# Improving a Minibinder Against Threonine Ammonia-Lyase, One Variant at a Time

The target is a bacterial threonine ammonia-lyase.

Target sequence: MSADAPDAVRADLPTPEDVRRTAEVIRPHVRRTPVLALDPTDLGITADFRLALKLEQLQRAGSFKVRGAFANLLLRDVPPAGVVAASGGNHGVAVAYAAHRLGVPARIYVPTISAPAKIERIRALGAHLVVGGDRYADALAAAQAWTAESGALGVHAFDQRETLLGQGSVGLELAEQVPELDTVLVPVGGGGLIGGIATSFAGSVRVVGVEPTGAPTLATARAHGAPTDAPTGSVAADALAPRRIGELVFPITQAHVSGVVLVDDPAIREAQHALWAAARLVAEPAAAVGVAALLGGAYRPEPGERVAVVVSGANTAPGVAPRRPDRAPSPEGGEPDPSGSRRPRPPATLDP

Starting binder sequence: DDISEEEYEKILEEGLEKHIEELIKILIELLEQLQKQDDDGDDDNPEEKEKLEKMITELLQPINKLQNEQWHPKFRRRRRRRRRRRDDDDEEDD

This is the structural model for those sequences.
């Protein structure tokens, strides 16, 4: 058995330059998403600070994940068998989207509990969708078996160098869009986004993770000193999340992430409502955690602090948006809404 | 004999980090108990589930408070680092 792994791990940590090079490669394929400067009082936050929302829900495929997906497909050697992902969430949609745009075969494994809207979107993008298994782990095992059989390229949602680097392009855009940025609040699951953003800033901006109590992957890893499986509690009461922070991600967070704060499900739902009420923004639960942290005081800005919040995606069921005032609930099919699936179009961005 | 401001801040940071780690471990235990109750399909004990959820919510405030108190000195130092020109290579666009 070889014993040379420690040196290779230390030498492989990504740098801000790695993020910049990746950002150049993916630039033609992703959107430079807008930043919305918002008065905190519009969200019901009474603290005296400057707030900017990085609107990754307006990204192609509905979330930041497409940045990492394109980074994989453009920087790695994609075989004739194409790419494979196991995800019924934003990653699966993003890989399907990137593969469609690049003319690459894609095979997406999703568990049976996947949201029907995401399944339909993956299928509409022309990916070969395989629905099966009760849990993410079953879908992952099937995807791995296919990879071994076909030679297809596995695209990991967070624990892959190219994934981290692609997601990190968010940080480069923020640095240009929010001059003198002090702090960025970043949602954490497996940690690809926070790892990439933290790499891009390399200590020049305070990076704070925000996690739901039902998926405390980074908090768990920090408490144990290593990536460790976190419990998945009914407090989150939602889709499967990664059970642990990524192995490539954790060293980056130790070097460049200041800490992690936790929010519960009621705070997240309040934040989703506040985003809709104040700015007509649809945000899935994971995207609202940063606003939840500000609303509930899990993160408390200093006076005058310049804070950005990454609003990571909006691939969610319509039930999180406000209902029309005179529309009755209708399990049996009330009158159809001709504009039903259309999300509100955000207004033109305000200048600072 | 008196503790300097630097020594006090170091003791506080070490103590806060130690307390935060311990509080997070307690939170993880409560989350595991909640998950086990759901996995066993024992939804006939809603009082225990509600009690666990309340305990979890109560723990978030001290955990997050201690995190915020730990960051304030780093926030002020970070502003000074930003003014001291970065030592990295140029990455400006053409």

Every structure and every binding outcome below is computed with a model; none is measured in the laboratory.

## 1. H72->K/F75->Y

This variant changes two binder positions near the end of the interface: H72, in the loop after helix 2, becomes lysine, and F75, at the start of helix 3, becomes tyrosine. By the model, it is about as likely to bind as the starting design, which remains the baseline. In the baseline, H72 hydrogen-bonds to the target's E302 and rests against it, while F75 has no lasting contact. K72 keeps the contact with E302 but loses the hydrogen bond, and Y75 now touches the target's D182, R206, E302 and E305. Lysine's positive charge suits the acidic E302, which may offset the lost bond.

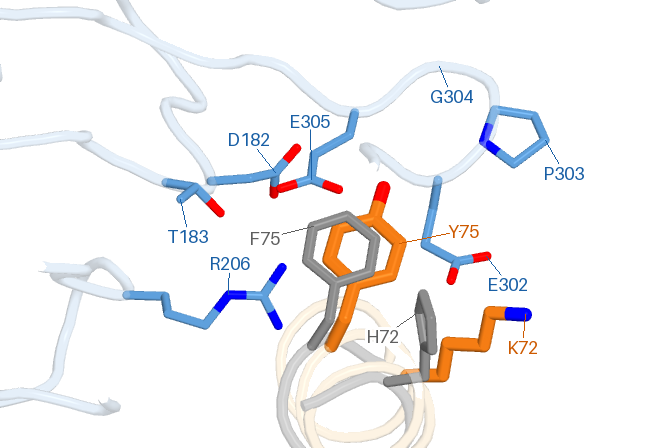
Close-up of H72->K and F75->Y, with the old side chains gray, the new ones orange and target residues including R206, E302 and E305 blue. Each close-up shows one of several predicted models, with close polar atoms joined by dashes; the description keeps to bonds found in a majority of the models.

## 2. K25->Y/Q35->N

Both mutations fall on helix 1 of the binder: K25 becomes tyrosine and Q35 becomes asparagine. The variant is less likely to bind, by the model, and the baseline stays as it was. Before the change, K25 lies against the target's A223 and Q35 against its T232. The model does not place the variant reliably, so its new contacts cannot be read and the two mutations cannot be told apart. One possible factor is length: asparagine keeps glutamine's amide but is shorter, so it may reach T232 less well.

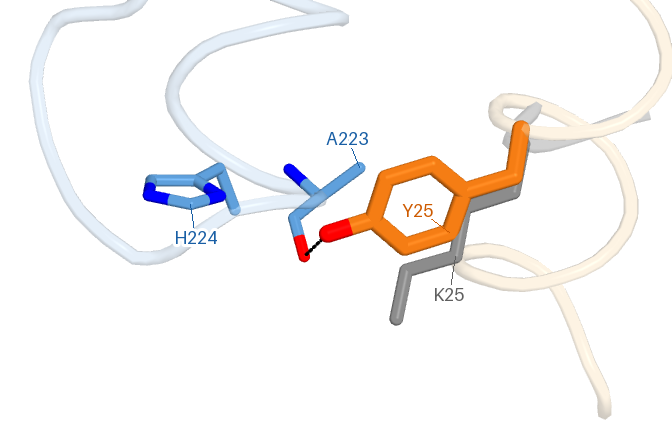
Close-up of K25->Y beside the target's A223 and H224.

## 3. E53->V/L60->Y

Here two helix 2 residues change: E53 becomes valine and L60 becomes tyrosine. The pair is predicted to destabilize the complex, and the baseline is kept. E53 has no lasting contact with the target to lose. L60 does: it sits among the target's T213, L262, V263 and D264, a mostly nonpolar patch with an acid at its edge. Again the predicted placement is too uncertain to show what replaces those contacts. Tyrosine is bulkier than leucine and carries a polar hydroxyl, so it may fit this patch poorly, though E53->V could also contribute.

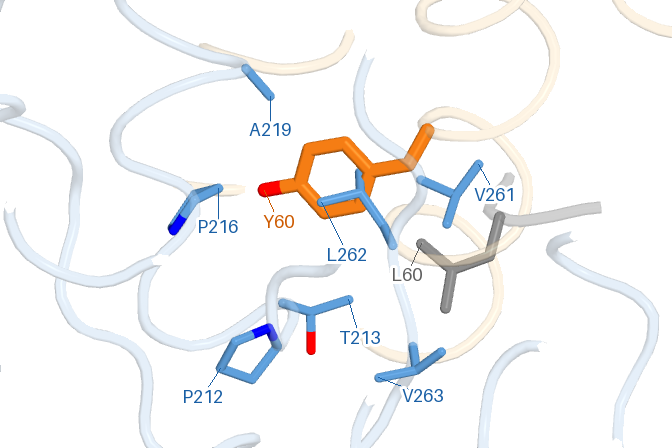
Close-up of L60->Y, with the variant laid onto the earlier design's pose, near the target's T213, L262 and V263.

## 4. L60->A/K74->D

This variant returns to L60, now trimmed to alanine, and also turns K74, in the loop after helix 2, into aspartate. It is predicted to stabilize the complex by a large margin and becomes the new baseline, so both mutations are carried forward. A60 keeps only the contact with the target's L262, giving up T213, V263 and D264. Nearby, the binder's unchanged L27 picks up T213. K74 has no lasting contact before the change; D74 lightly meets the target's R206. Opposite charges may help there, since aspartate is negative and arginine positive, whereas lysine would be repelled. The two mutations arrive together, so their shares of the gain are unknown.

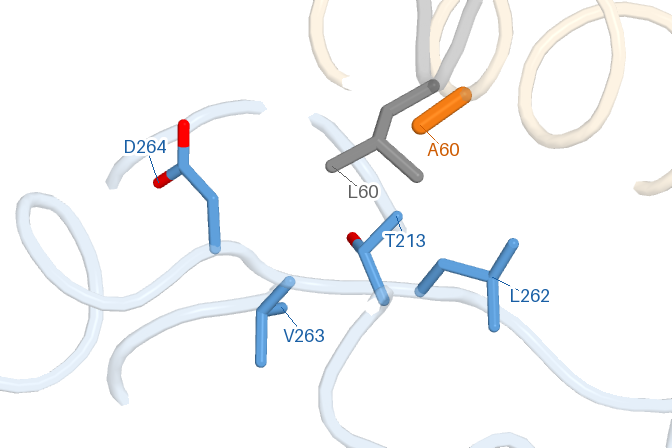
Close-up of L60->A beside the target's T213, L262, V263 and D264.

## 5. L34->I/R85->Q

L34 on helix 1 becomes isoleucine, and R85 on helix 3 becomes glutamine. The model sees essentially no change in binding, and the baseline is retained. Neither position has a lasting contact with the target before or after, which probably explains the flat result. Small differences appear elsewhere: I56 gains contact with the target's T213 as L27 loses it, T57 hydrogen-bonds to D264, and H72 hydrogen-bonds to the backbone of R300. None of these shifts the predicted outcome noticeably.

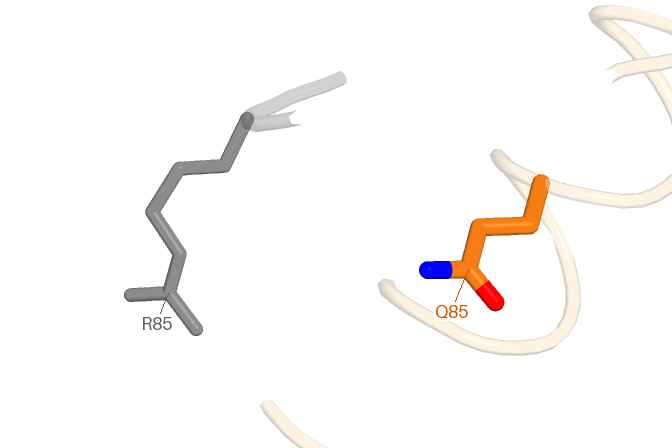
Close-up of R85->Q, with the old binder laid onto the new pose and no target residue close enough to be drawn.

## 6. L34->M/F75->W

L34 changes again, this time to methionine, while F75 on helix 3 becomes tryptophan. Predicted binding is level with the baseline, which does not change. M34, like L34, stays clear of the target. F75 touches the target's E302 in the baseline, and the larger W75 spreads over D182, R206, E302 and E305. These extra contacts bring no predicted gain, perhaps because a largely nonpolar ring finds little to favor among mostly charged side chains.

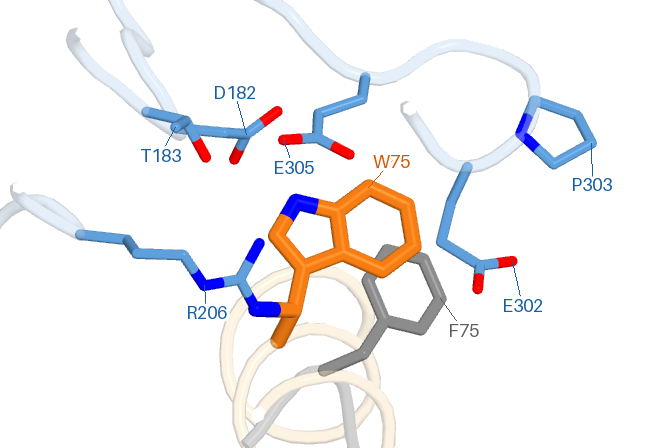
Close-up of F75->W near the target's D182, R206, E302 and E305.

## 7. E32->D/Q67->N

Each mutation shortens a side chain by one carbon while keeping its chemistry: E32 on helix 1 becomes aspartate, and Q67 on helix 2 becomes asparagine. The variant is less likely to bind, by the model, so the baseline holds. Position 32 touches the target's P231 only lightly, before and after. Q67 does more: its side chain hydrogen-bonds to the backbone of V260 and also rests against that residue. N67 keeps the bond but loses the packing, while K25 gains contact with H224. The shorter reach at 67 is a likely contributor, although E32->D is not ruled out.

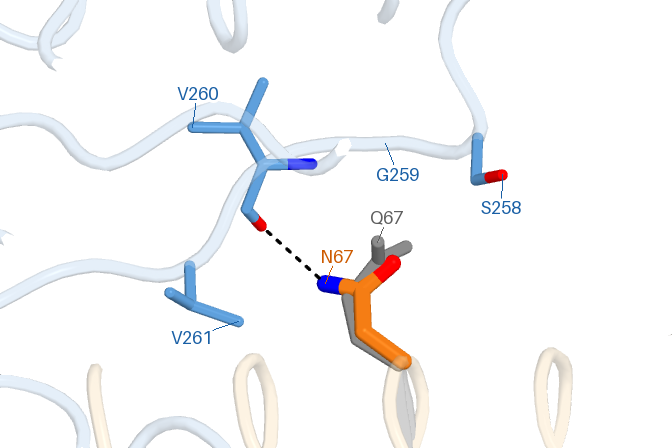
Close-up of Q67->N beside the target's S258, G259, V260 and V261.

## 8. Q35->Y/W71->L

Q35 on helix 1 becomes tyrosine, and W71, near the end of helix 2, becomes leucine. The pair is predicted to stabilize the complex, a plain gain, and becomes the new baseline with both mutations carried forward. Q35 only grazes the target's T232 and G233. Y35 covers P231, T232 and G233 and hydrogen-bonds to the backbone of G214. L71 gives up W71's contacts with G259 and V261 and its side-chain bond to the backbone of S258, but still covers R206, V208, S258 and Y299. The hydrogen bond from the binder's own backbone at 71 to R206 also survives.

The binder shifts in its predicted pose: Q67 gains V261, H72 gains packing and a hydrogen bond with Y299, and A60 loses L262. Tyrosine's aromatic ring and hydroxyl plausibly suit the proline and exposed backbone near position 35, but no variant separates this mutation from W71->L.

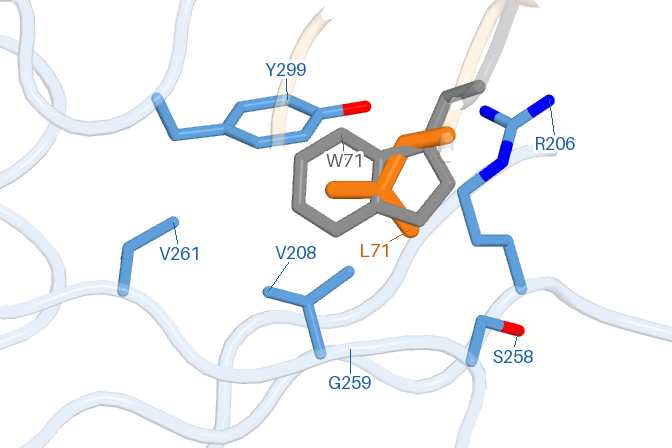
Close-up of W71->L beside the target's R206, V208, S258, G259, V261 and Y299.

## 9. F75->Y/R79->K

Two helix 3 residues change: F75 becomes tyrosine, and R79 becomes lysine. The model rates the variant about equal to the baseline, which carries on unchanged. At 75, both phenylalanine and tyrosine make only slight contact with the target's E302. At 79, neither arginine nor lysine has a lasting contact, and both are positively charged. With so little altered at the interface, a flat result is unsurprising.

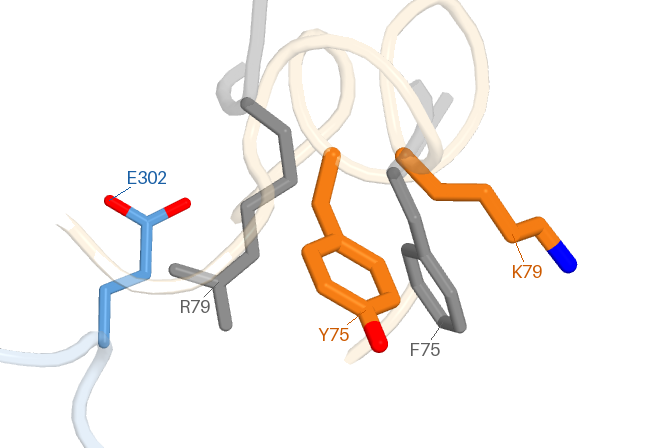
Close-up of F75->Y and R79->K, with the old binder laid onto the new pose, near the target's E302.

## 10. I20->R/R79->K

I20 on helix 1 becomes arginine, and R79 again becomes lysine. Predicted binding hardly moves, and the baseline remains in place. I20 has no lasting contact, while R20 lightly touches the target's V260. K79 now brushes P303, and H72 loses its packing against Y299. These contacts are slight, and arginine's charge gains no obvious partner in V260, a nonpolar residue.

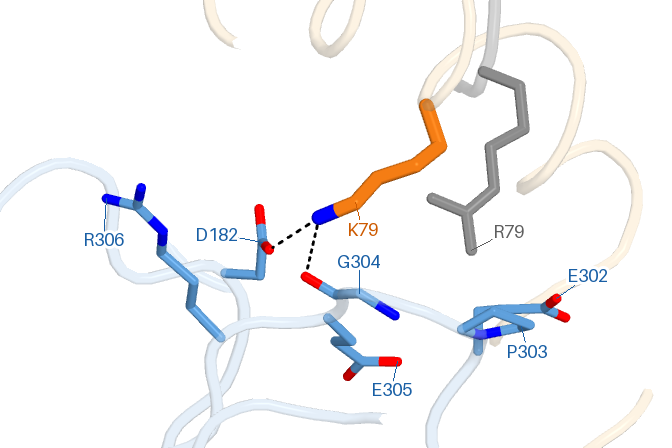
Close-up of R79->K near the target's D182, E302, P303 and E305.

## 11. Y8->I/R78->F

Y8, early in helix 1, becomes isoleucine, and R78 on helix 3 becomes phenylalanine. The variant is no more and no less likely to bind, by the model, and the baseline is kept. Position 8 stays away from the target throughout. R78 grazes E302, and F78 loses even that. Arginine and glutamate carry opposite charges, but so light a contact may contribute little. H72 also gains a hydrogen bond to R206, without a visible effect on the outcome.

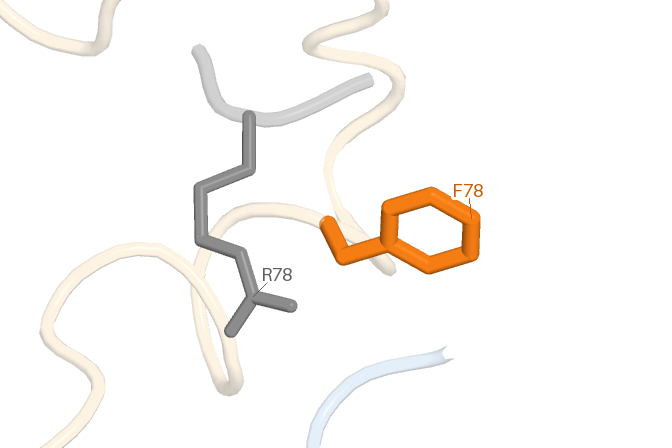
Close-up of R78->F, with the old binder laid onto the new pose and no target residue close enough to be drawn.

## 12. F75->L/R78->V

Both helix 3 positions become smaller aliphatic residues: F75 becomes leucine, and R78 becomes valine. The prediction is again a match for the baseline, which stands. F75 and R78 each lightly touch the target's E302, and neither replacement does. Losing both contacts at no predicted cost suggests that they matter little.

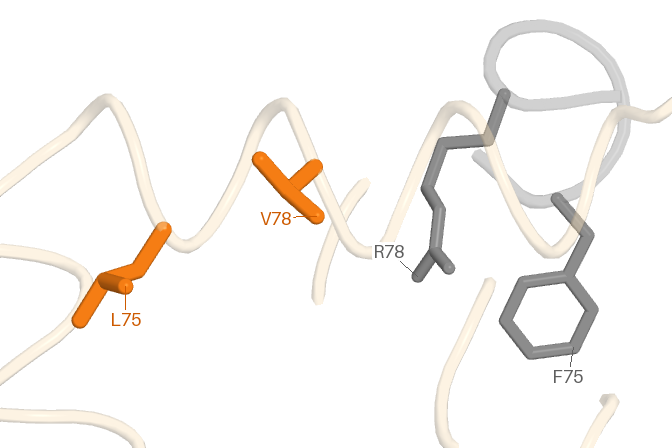
Close-up of F75->L and R78->V, with the old binder laid onto the new pose and no target residue close enough to be drawn.

## 13. I28->T/T57->K

I28 on helix 1 becomes threonine, and T57 on helix 2 becomes lysine. The model finds no meaningful difference in binding, and the baseline stays. I28 lies against the target's T220 and P231, and the smaller, more polar T28 keeps both contacts. Position 57 grazes D264 either way, even though lysine brings a positive charge toward an acid. L27 gains P216. The preserved contacts at 28 fit the unchanged prediction.

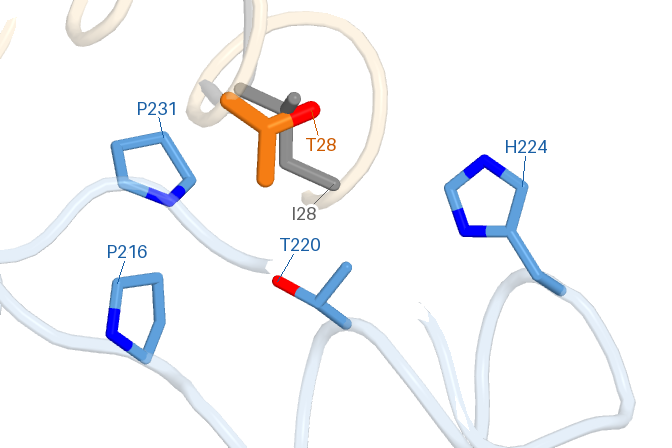
Close-up of I28->T beside the target's P216, T220, H224 and P231.

## 14. I28->M/R85->V

I28 now becomes methionine, and R85 on helix 3 becomes valine. The variant is predicted to bind about as well as the baseline, which is left as it is. M28 keeps T220 and P231 and adds the target's H224, while position 85 remains out of contact. The predicted pose shifts, yet the added contact brings no clear benefit. Methionine is nonpolar like isoleucine, so the surface it offers is similar in kind.

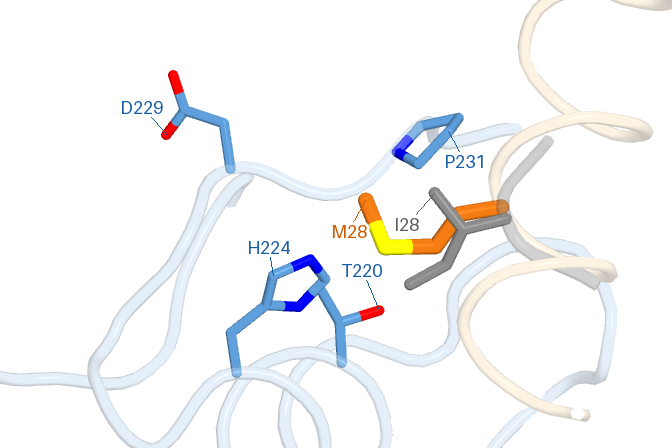
Close-up of I28->M beside the target's T220, H224, D229 and P231.

## The final design

The best design overall is the baseline set by Q35->Y/W71->L, which also carries L60->A/K74->D. It is predicted to bind far better than the starting design.

Final binder sequence: DDISEEEYEKILEEGLEKHIEELIKILIELLEQLYKQDDDGDDDNPEEKEKLEKMITELAQPINKLQNEQLHPDFRRRRRRRRRRRDDDDEEDD

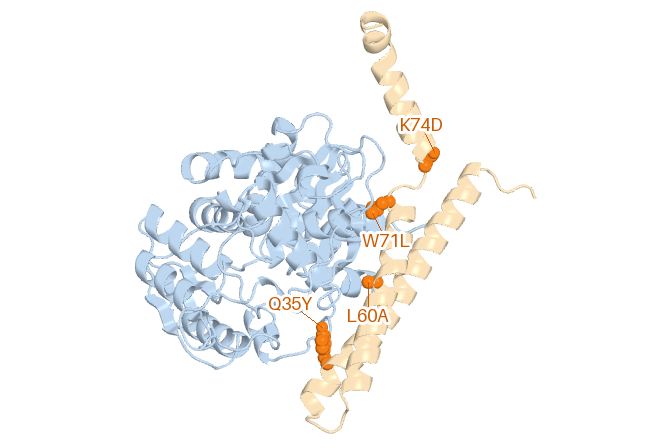
The whole final complex, with the target pale blue, the binder pale orange and the side chains that differ from the start shown as orange spheres.

## What this target wants from a binder

The predictions favor a two-helix interface. On helix 1, E21, I24 and K25 meet the target's A223, I28 and L31 cover the ground around T220 and P231, and Y35 closes the far end. On helix 2, I63, N64, Q67, N68 and L71 follow the target's strand from V260 to L262 and the loop at A298 to R300. N64, Q67 and N68 all hydrogen-bond to target backbone, so side chains with amides suit this stretch. Of these three, only Q67 is varied, and its shortening coincides with a predicted loss.

At 35, the predictions favor a long aromatic side chain with a hydroxyl over a short amide. At 60 they favor small alanine over bulky tyrosine, and at 71 leucine serves well in place of tryptophan. An acid at 74 suits nearby R206. Each of these lessons comes from paired mutations, so each remains tentative.

Position 28 accepts isoleucine, threonine or methionine. Helix 3 tolerates many changes, and added contacts at 75 bring no predicted gain. The predictions advise against tyrosine at 60, shortened side chains at 35 and 67, and, less certainly, tyrosine at 25.